# Fitting a nanobody to the strands of a Pseudomonas phage protein

An exposed protein strand poses a double problem: a partner must meet its polar backbone while fitting around its side chains. On this target, a phage protein from Pseudomonas, the site combined hydrophobic strand residues with neighboring lysines.

Target sequence: MAFEDYTSFDDKNWNGWETGSGATPGHGMLVKDKDSNIYWAGLVDMGSVERFEPALRKAYMAVPSQKIIQVRFQYRIKKAPEPGQHFLIGVTSPSFPTSRFSTSVDSDTPLNRWLDSAVGGAPLFSGAKEIWIGLWRGGGTINPPQWAIEFDNIRVTERP

Starting nanobody: QVQLVESGGGLAQAGGSLRLSCAASGRTSSLAAAAWFRQPPGKEREFVAAGALRSSFTYYADSVKGRFTISRDNAKNTVYLQMNSLKPEDTAVYYCAAQTTGISLLEEDFDYWGQGTQVTVSS

The predicted pose of the binder on its target:
């Protein structure tokens, strides 16, 4: 049976996700839109240093070992970076920080609608791992470094 | 155990500005987030804006983003809503609300409510 873990935030069900509050002062909360869809909205502070800043994190205790786990989600922004600026939205695991994938957000990124993330893999092994969805500068200049972002429909699946 | 009192409502013309205040009293140290909701005539109450009380997180309904700004003065236990570029559809009773958890901005998760202040925007 292939692994699948889907989070829609419906009925205020966080499904084990938590706002990434450790190293970042940005916090998020569940929000309901006009269509009664519930999603996560937060403010992430990418600071002045190049560091992955978690928006959402989830611990996994029963992921099949030695499988490539794919993570995809929807995101939405209400303001675009200035021309020439960008940041990255991506996934990492603090136990395996070199395993990352990302989607670039720049001045051409569509606003005010749900966008699909890039699909990437993060190896998860038996014995408790975390997956972080977050933001970082990715070599970009972003100003202000605090960025509002919304996430929904998170899927964590075994690679087919 | 927490009381919220709104003020600053009134009559404005389209394109004008108003500033609402929400003064909190009682055991305010337990509060984690505050928000403004509004109820237009003949419609259900709807979310307007919210802010965390111990971080810089704010969130706005699409209909007011860029025109309204939520802010706070922690020394006065007061939350503000600056309303600029007012439109007739902004006409409503505005309510201040607060919660202790800071987990969601769903209306049912707000424990404390003010009595409301009327804002009327003429065309």
């Amino acid at each position: 049976m292939a692994f699948e873990d889907y989070t829609s935030f419906d009925d205020k069900n966080w499904n084990g996700w938590e706002t990434g509050s450790g190293a970042t002062p940005g916090h998020g909360m569940l929000v309901k839109d006009k269509d009664s869809n519930i999603y996560w909205a937060g403010l992430v502070d990418m600071g002045s240093v190049e560091r992955f800043e978690p928006a959402l994190r989830k611990a996994y205790m029963a992921v099949p070992s030695q499988k490539i786990i794919q993570v995809r989600f929807q995101y939405r922004i209400k303001k675009a970076p200035e021309p020439g600026q960008h940041f990255l939205i991506g996934v990492t695991s603090p136990s395996f920080p070199t395993s990352r994938f990302s989607t670039s957000v720049d001045s051409d990124t569509p606003l005010n609608r749900w966008l699909d993330s890039a699909v990437g893999g993060a190896p998860l092994f038996s014995g408790a791992k975390e997956i972080w969805i977050g933001l970082w500068r990715g070599g970009g200049t972003i100003n202000p470094p605090q960025w509002a972002i919304e996430f929904d429909n998170i899927r964590v699946t075994e690679r087919p | 155990q927490v009381q919220l009192v709104e003020s600053g409502g009134g009559l404005a013309q389209a394109g004008g500005s108003l500033r609402l205040s929400c003064a909190a009293s009682g055991r305010t140290s337990s509060l984690a987030a505050a928000a403004w909701f509004r109820q237009p005539p003949g419609k259900e109450r709807e979310f307007v804006a919210a802010g965390a009380l111990r971080s810089s997180f704010t969130y706005y309904a699409d209909s007011v983003k860029g025109r309204f700004t939520i802010s706070r003065d922690n020394a006065k236990n007061t939350v503000y809503l600056q309303m600029n570029s007012l439109k007739p559809e902004d006409t409503a009773v505005y309510y201040c609300a607060a919660q202790t958890t800071g987990i969601s901005l769903l209306e049912e998760d707000f424990d404390y409510w003010g009595q409301g202040t009327q804002v009327t925007v003429s065309s």

The changes in binding described here are a computational model's predictions rather than observations. Numbering is sequential along each chain and follows no antibody scheme. The starting nanobody, which engaged mainly through its CDR2 and CDR3 loops, was the first running best.

## L105I

The binder's Leu105, in CDR3, lay against target Met29 and Val31 and shared a backbone hydrogen bond with target Leu30. Isoleucine gave a large predicted loss. No reliable pose emerged, perhaps because branching beside the backbone disturbed that pairing.

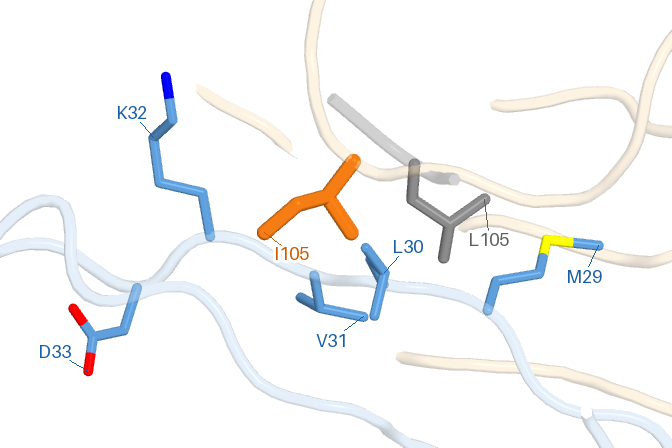
L105I overlaid on the earlier pose, with the old side chain gray, the new orange, and target residues, including Met29 and Val31, blue. The close-ups each come from a single predicted structure, whose polar contacts are dashed; the description keeps to bonds found in a majority of the models.

## L105W and L106D

This design put tryptophan at 105 and aspartate in place of the binder's Leu106, which touched target Lys12, Leu30, Val31, Lys32 and Ile38. Predicted affinity was far lower. The pose was uncertain; either added bulk or a charge among hydrophobic groups could have been responsible.

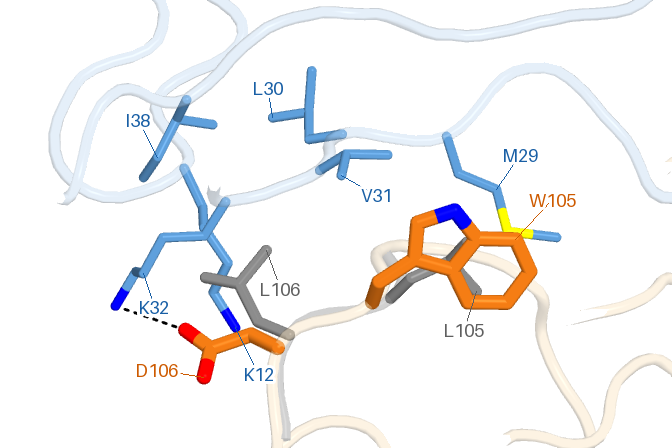
L105W and L106D near target Lys12, Val31 and Ile38.

## S55G

In CDR2, Ser55 rested on target His27. Replacing it with glycine brought a large predicted loss. The binder could not be placed reliably, possibly because glycine removed a contact and loosened the loop.

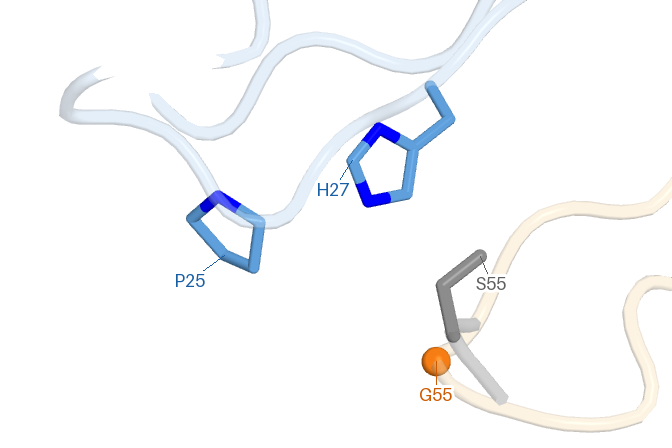
S55G on the earlier pose, near target Pro25 and His27.

## A52P and G102A

Proline replaced CDR2's Ala52, which grazed target Met29, and alanine replaced CDR3's Gly102, which grazed target Gly28 and Met29. The predicted loss was large. No dependable pose remained, and either edit might have restricted a loop's backbone.

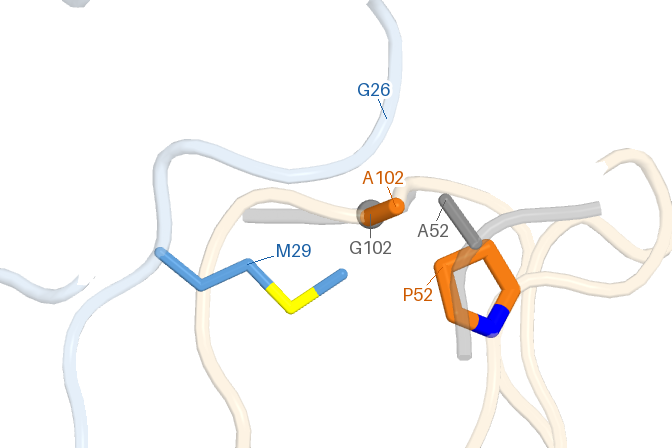
A52P and G102A beside target Gly26 and Met29.

## A52V and L105I

The binder's Ala52 and Leu105, both beside target Met29, became valine and isoleucine. Predicted affinity was much lower, with the pose unresolved. L105I had done this alone, so valine's effect could not be judged.

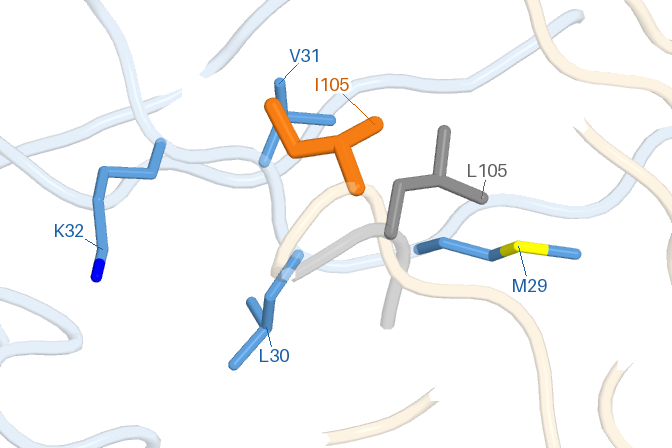
L105I on the earlier pose, beside target Met29 and Val31.

## S56P

Ser56 of CDR2 only brushed target Leu43. Proline there produced a large predicted loss. The new contacts were uncertain, but proline's ring may have forced an unsuitable turn.

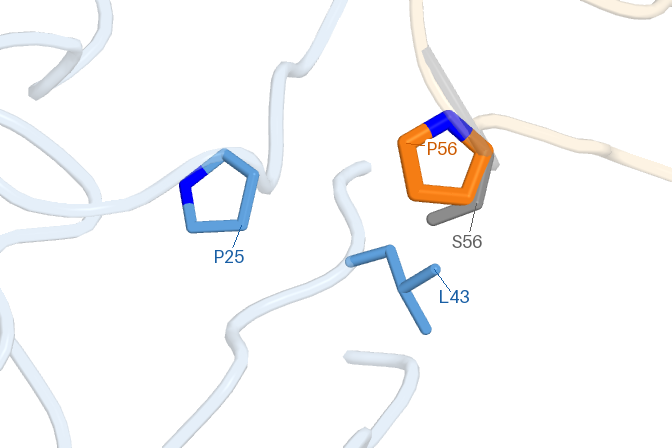
S56P on the earlier pose, near target Pro25 and Leu43.

## G102F

Phenylalanine replaced the binder's Gly102, which lightly touched target Gly28 and Met29. Predicted affinity was far lower. No clear pose formed, suggesting that the position lacked room or needed glycine's backbone freedom.

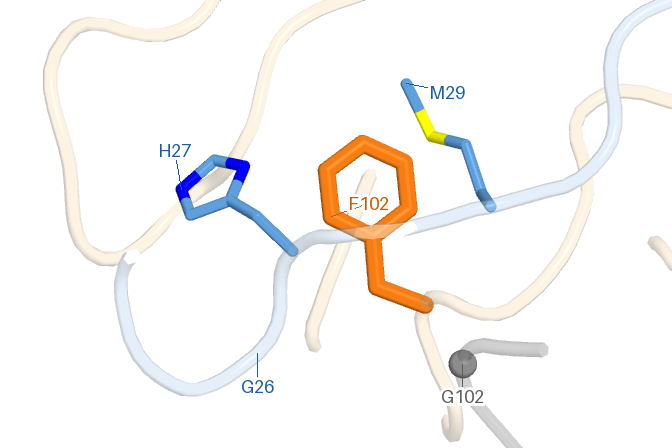
G102F near target Gly26, His27 and Met29.

## R54Y

CDR2's Arg54, then without a steady target contact, became tyrosine. A large predicted loss followed. The pose was undetermined, and the contacts offered no explanation.

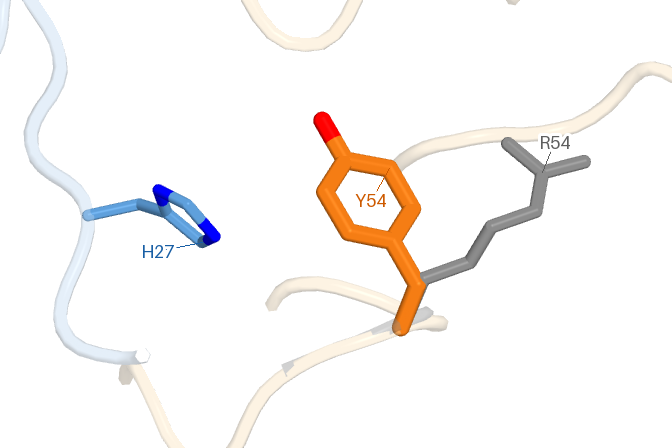
R54Y on the earlier pose, near target His27.

## S56F and L105V

The binder's Ser56, near target Leu43, became phenylalanine, while its Leu105, against target Met29 and Val31, became valine. Predicted affinity was much lower, with no trustworthy pose. Valine branches beside the backbone as isoleucine does, although phenylalanine could also have contributed.

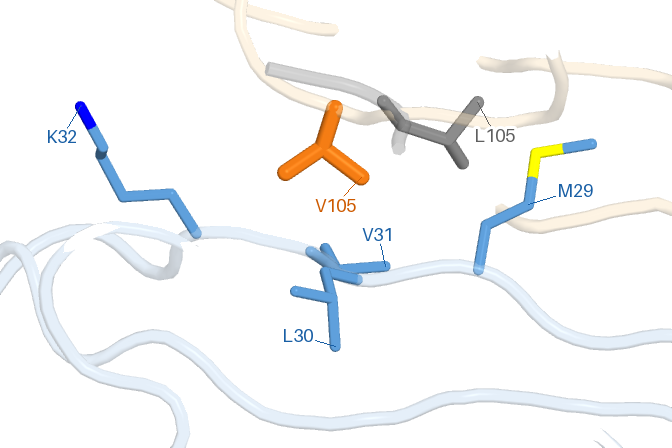
L105V on the earlier pose, beside target Met29 and Val31.

## S55Y and G102F

Aromatic residues replaced the binder's Ser55, on target His27, and its Gly102, beside target Gly28 and Met29. The pair gave a large predicted loss and no settled placement. G102F alone had sufficed for that, leaving tyrosine's role unknown.

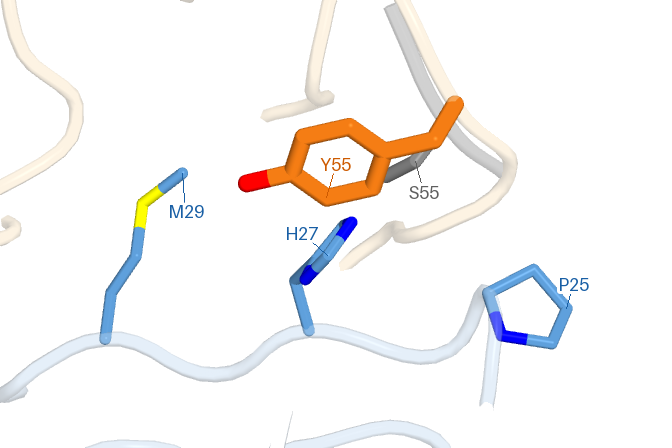
S55Y on the earlier pose, near target Pro25, His27 and Met29.

## A52S and Q99N

Serine replaced the binder's Ala52, which grazed target Met29, and asparagine replaced CDR3's Gln99, which had no steady target contact. Predicted affinity was far higher, and both edits entered the running best.

Ser52 still only grazed the same methionine, and Asn99 gained no steady contact, but the binder's Glu108 formed a salt bridge with target Lys32. The benefit may have come indirectly through loop shape; neither edit could be credited alone.

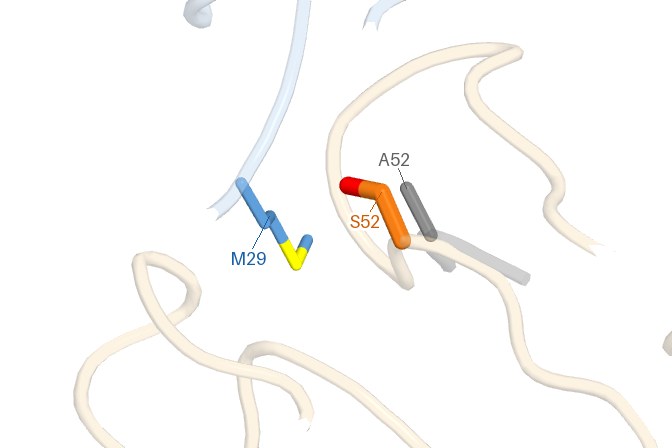
A52S beside target Met29.

## F57S and L106N

CDR2's Phe57, spread across target His27, Gly28, Met29, Ala41 and Gly42, became serine. The binder's Leu106, whose partners included target Leu30 and Ile38, became asparagine. The predicted loss against the new running best was large. No reliable pose survived, plausibly because so much hydrophobic surface was removed.

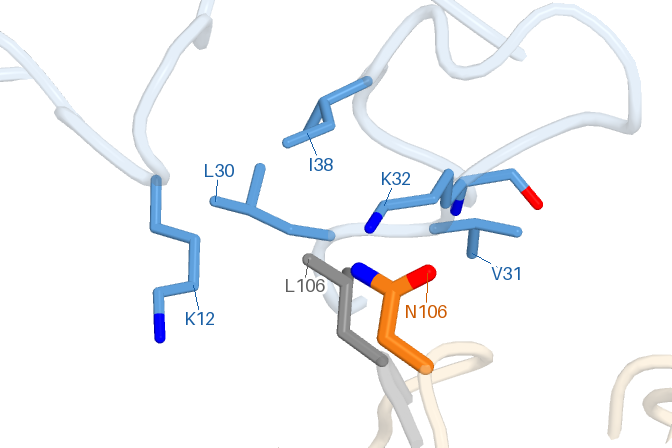
L106N on the earlier pose, near target Leu30, Val31 and Ile38.

## L105I in the Ser52 and Asn99 background

The binder's Leu105, still against target Met29 and Val31, was again changed to isoleucine. Predicted affinity was far lower and the pose uncertain. Because the two residues are isomers, the repeated result pointed to shape as the constraint.

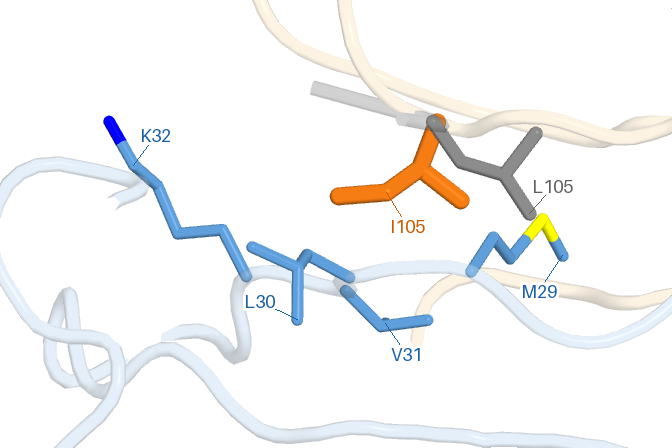
L105I beside target Met29, Leu30 and Val31.

## I103K

CDR3's Ile103 leaned on target Trp14 and made a backbone hydrogen bond with target Leu30. Lysine gave a predicted gain and was carried into the running best. Both interactions persisted, so the contacts did not explain the gain. Possibly lysine's hydrocarbon stem covered the ring while its charged tip stayed in water.

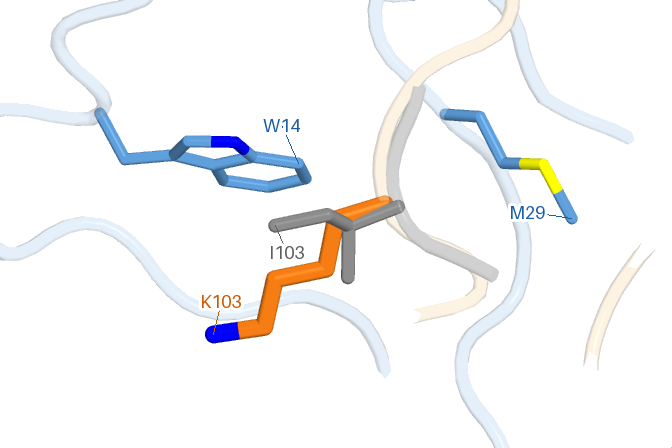
I103K near target Trp14 and Met29.

## F57Y

This edit added a hydroxyl to the binder's Phe57, whose ring covered the target patch around Gly28 and Ala41. The result was a large predicted loss. No convincing pose was found, suggesting that the patch could not readily accommodate a polar tip.

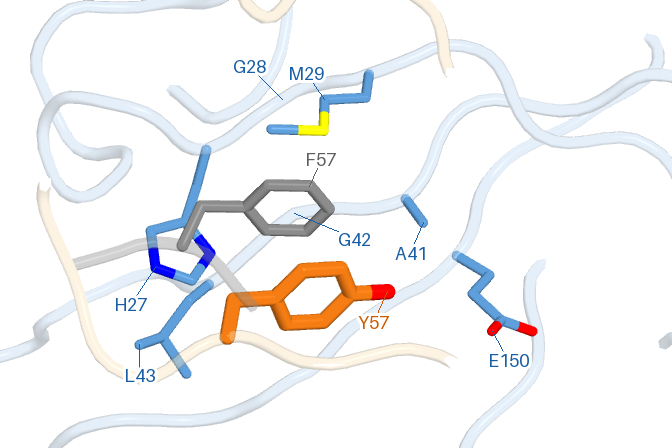
F57Y among target His27, Gly28, Met29, Ala41 and Gly42.

## F57T and L106M

Threonine replaced the binder's Phe57 on that same patch, and methionine replaced its Leu106 beside target Val31 and Ile38. Predicted affinity was much lower, and the placement doubtful. Losing the ring was a plausible cause, though methionine's share was not isolated.

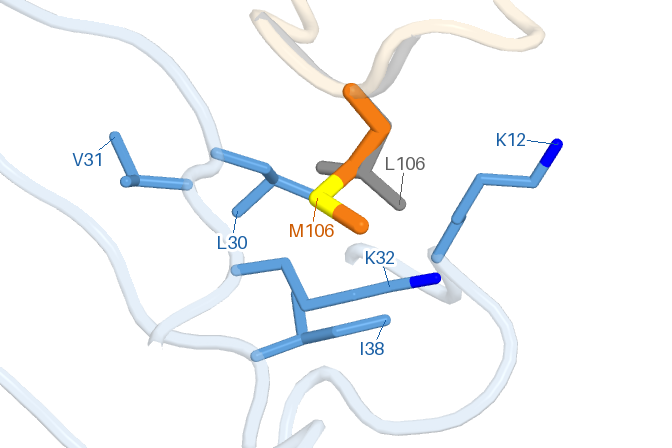
L106M on the earlier pose, near target Lys12, Val31 and Ile38.

## A33V and D109S

CDR1's Ala33, touching target Met29, became valine, and CDR3's Asp109, salt-bridged to target Lys12, became serine. The design showed a large predicted loss. Val33 kept its contact, whereas Ser109 had no steady partner. The missing salt bridge seemed the likelier cause, though crowding by valine remained possible.

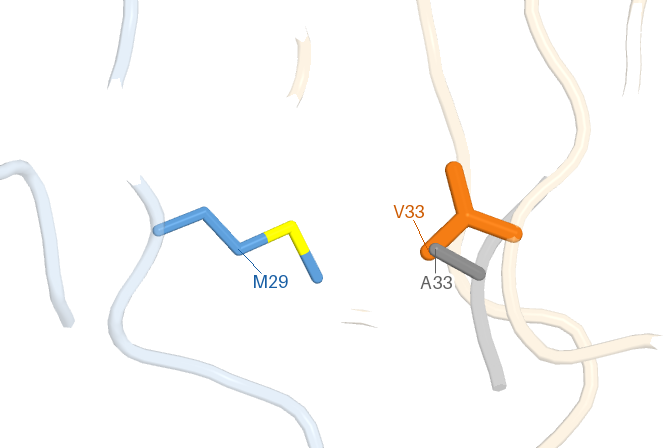
A33V beside target Met29.

## R54L and F57Y

The binder's Arg54, by now resting on target Pro25, became leucine, and its Phe57, on the patch around target Ala41, became tyrosine. Predicted affinity was far lower.

Leu54 touched target Pro25 and Gly26, while Tyr57 kept only target His27 and Gly42. The binder's Ser55 gained a hydrogen bond to target His27, but its Glu108 traded the salt bridge with target Lys32 for contact with target Lys12. Poorer seating of the ring probably contributed, given the result for F57Y alone.

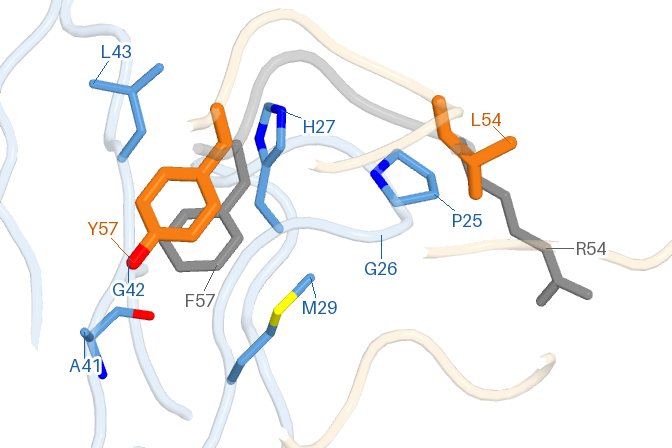
R54L and F57Y near target Pro25, Gly26, His27 and Gly42.

## A52S, Q99N and I103K together

The best design overall carried these three edits, and its predicted affinity was far higher than the starting nanobody's.

Final sequence: QVQLVESGGGLAQAGGSLRLSCAASGRTSSLAAAAWFRQPPGKEREFVAAGSLRSSFTYYADSVKGRFTISRDNAKNTVYLQMNSLKPEDTAVYYCAANTTGKSLLEEDFDYWGQGTQVTVSS

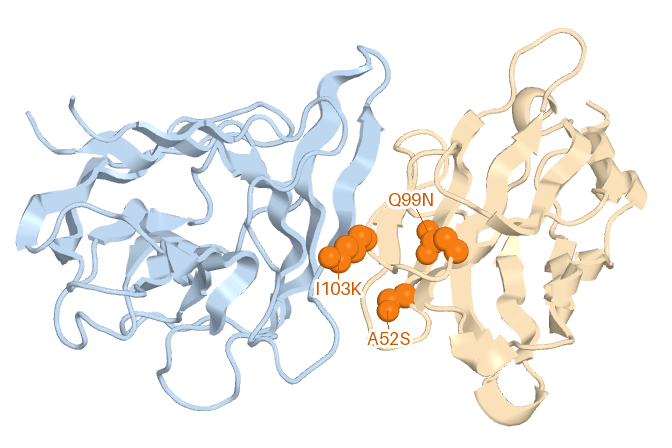
The final complex, with the target pale blue, the binder pale orange, and the side chains changed by A52S, Q99N and I103K as orange spheres.

In the confidently modelled interface, the binder's Lys103 and Leu105 paired with the backbone of target Leu30, while its Phe57, Leu105 and Leu106 covered hydrophobic strand surface. Its Tyr59, never edited, hydrogen-bonded to target Tyr39 and Glu150. Binder Asp62, Glu108 and Asp109 formed salt bridges with target Lys78, Lys32 and Lys12, respectively.

The predictions favored a binder with phenylalanine at 57, leucine at 105 and probably 106, and acidic groups facing the target's lysines. They preferred lysine to isoleucine at 103 and supported Ser52 and Asn99 as a pair. They argued against branching beside the backbone at 105, a hydroxyl at 57, bulk at 102, tyrosine at 54, glycine at 55 and proline at 56.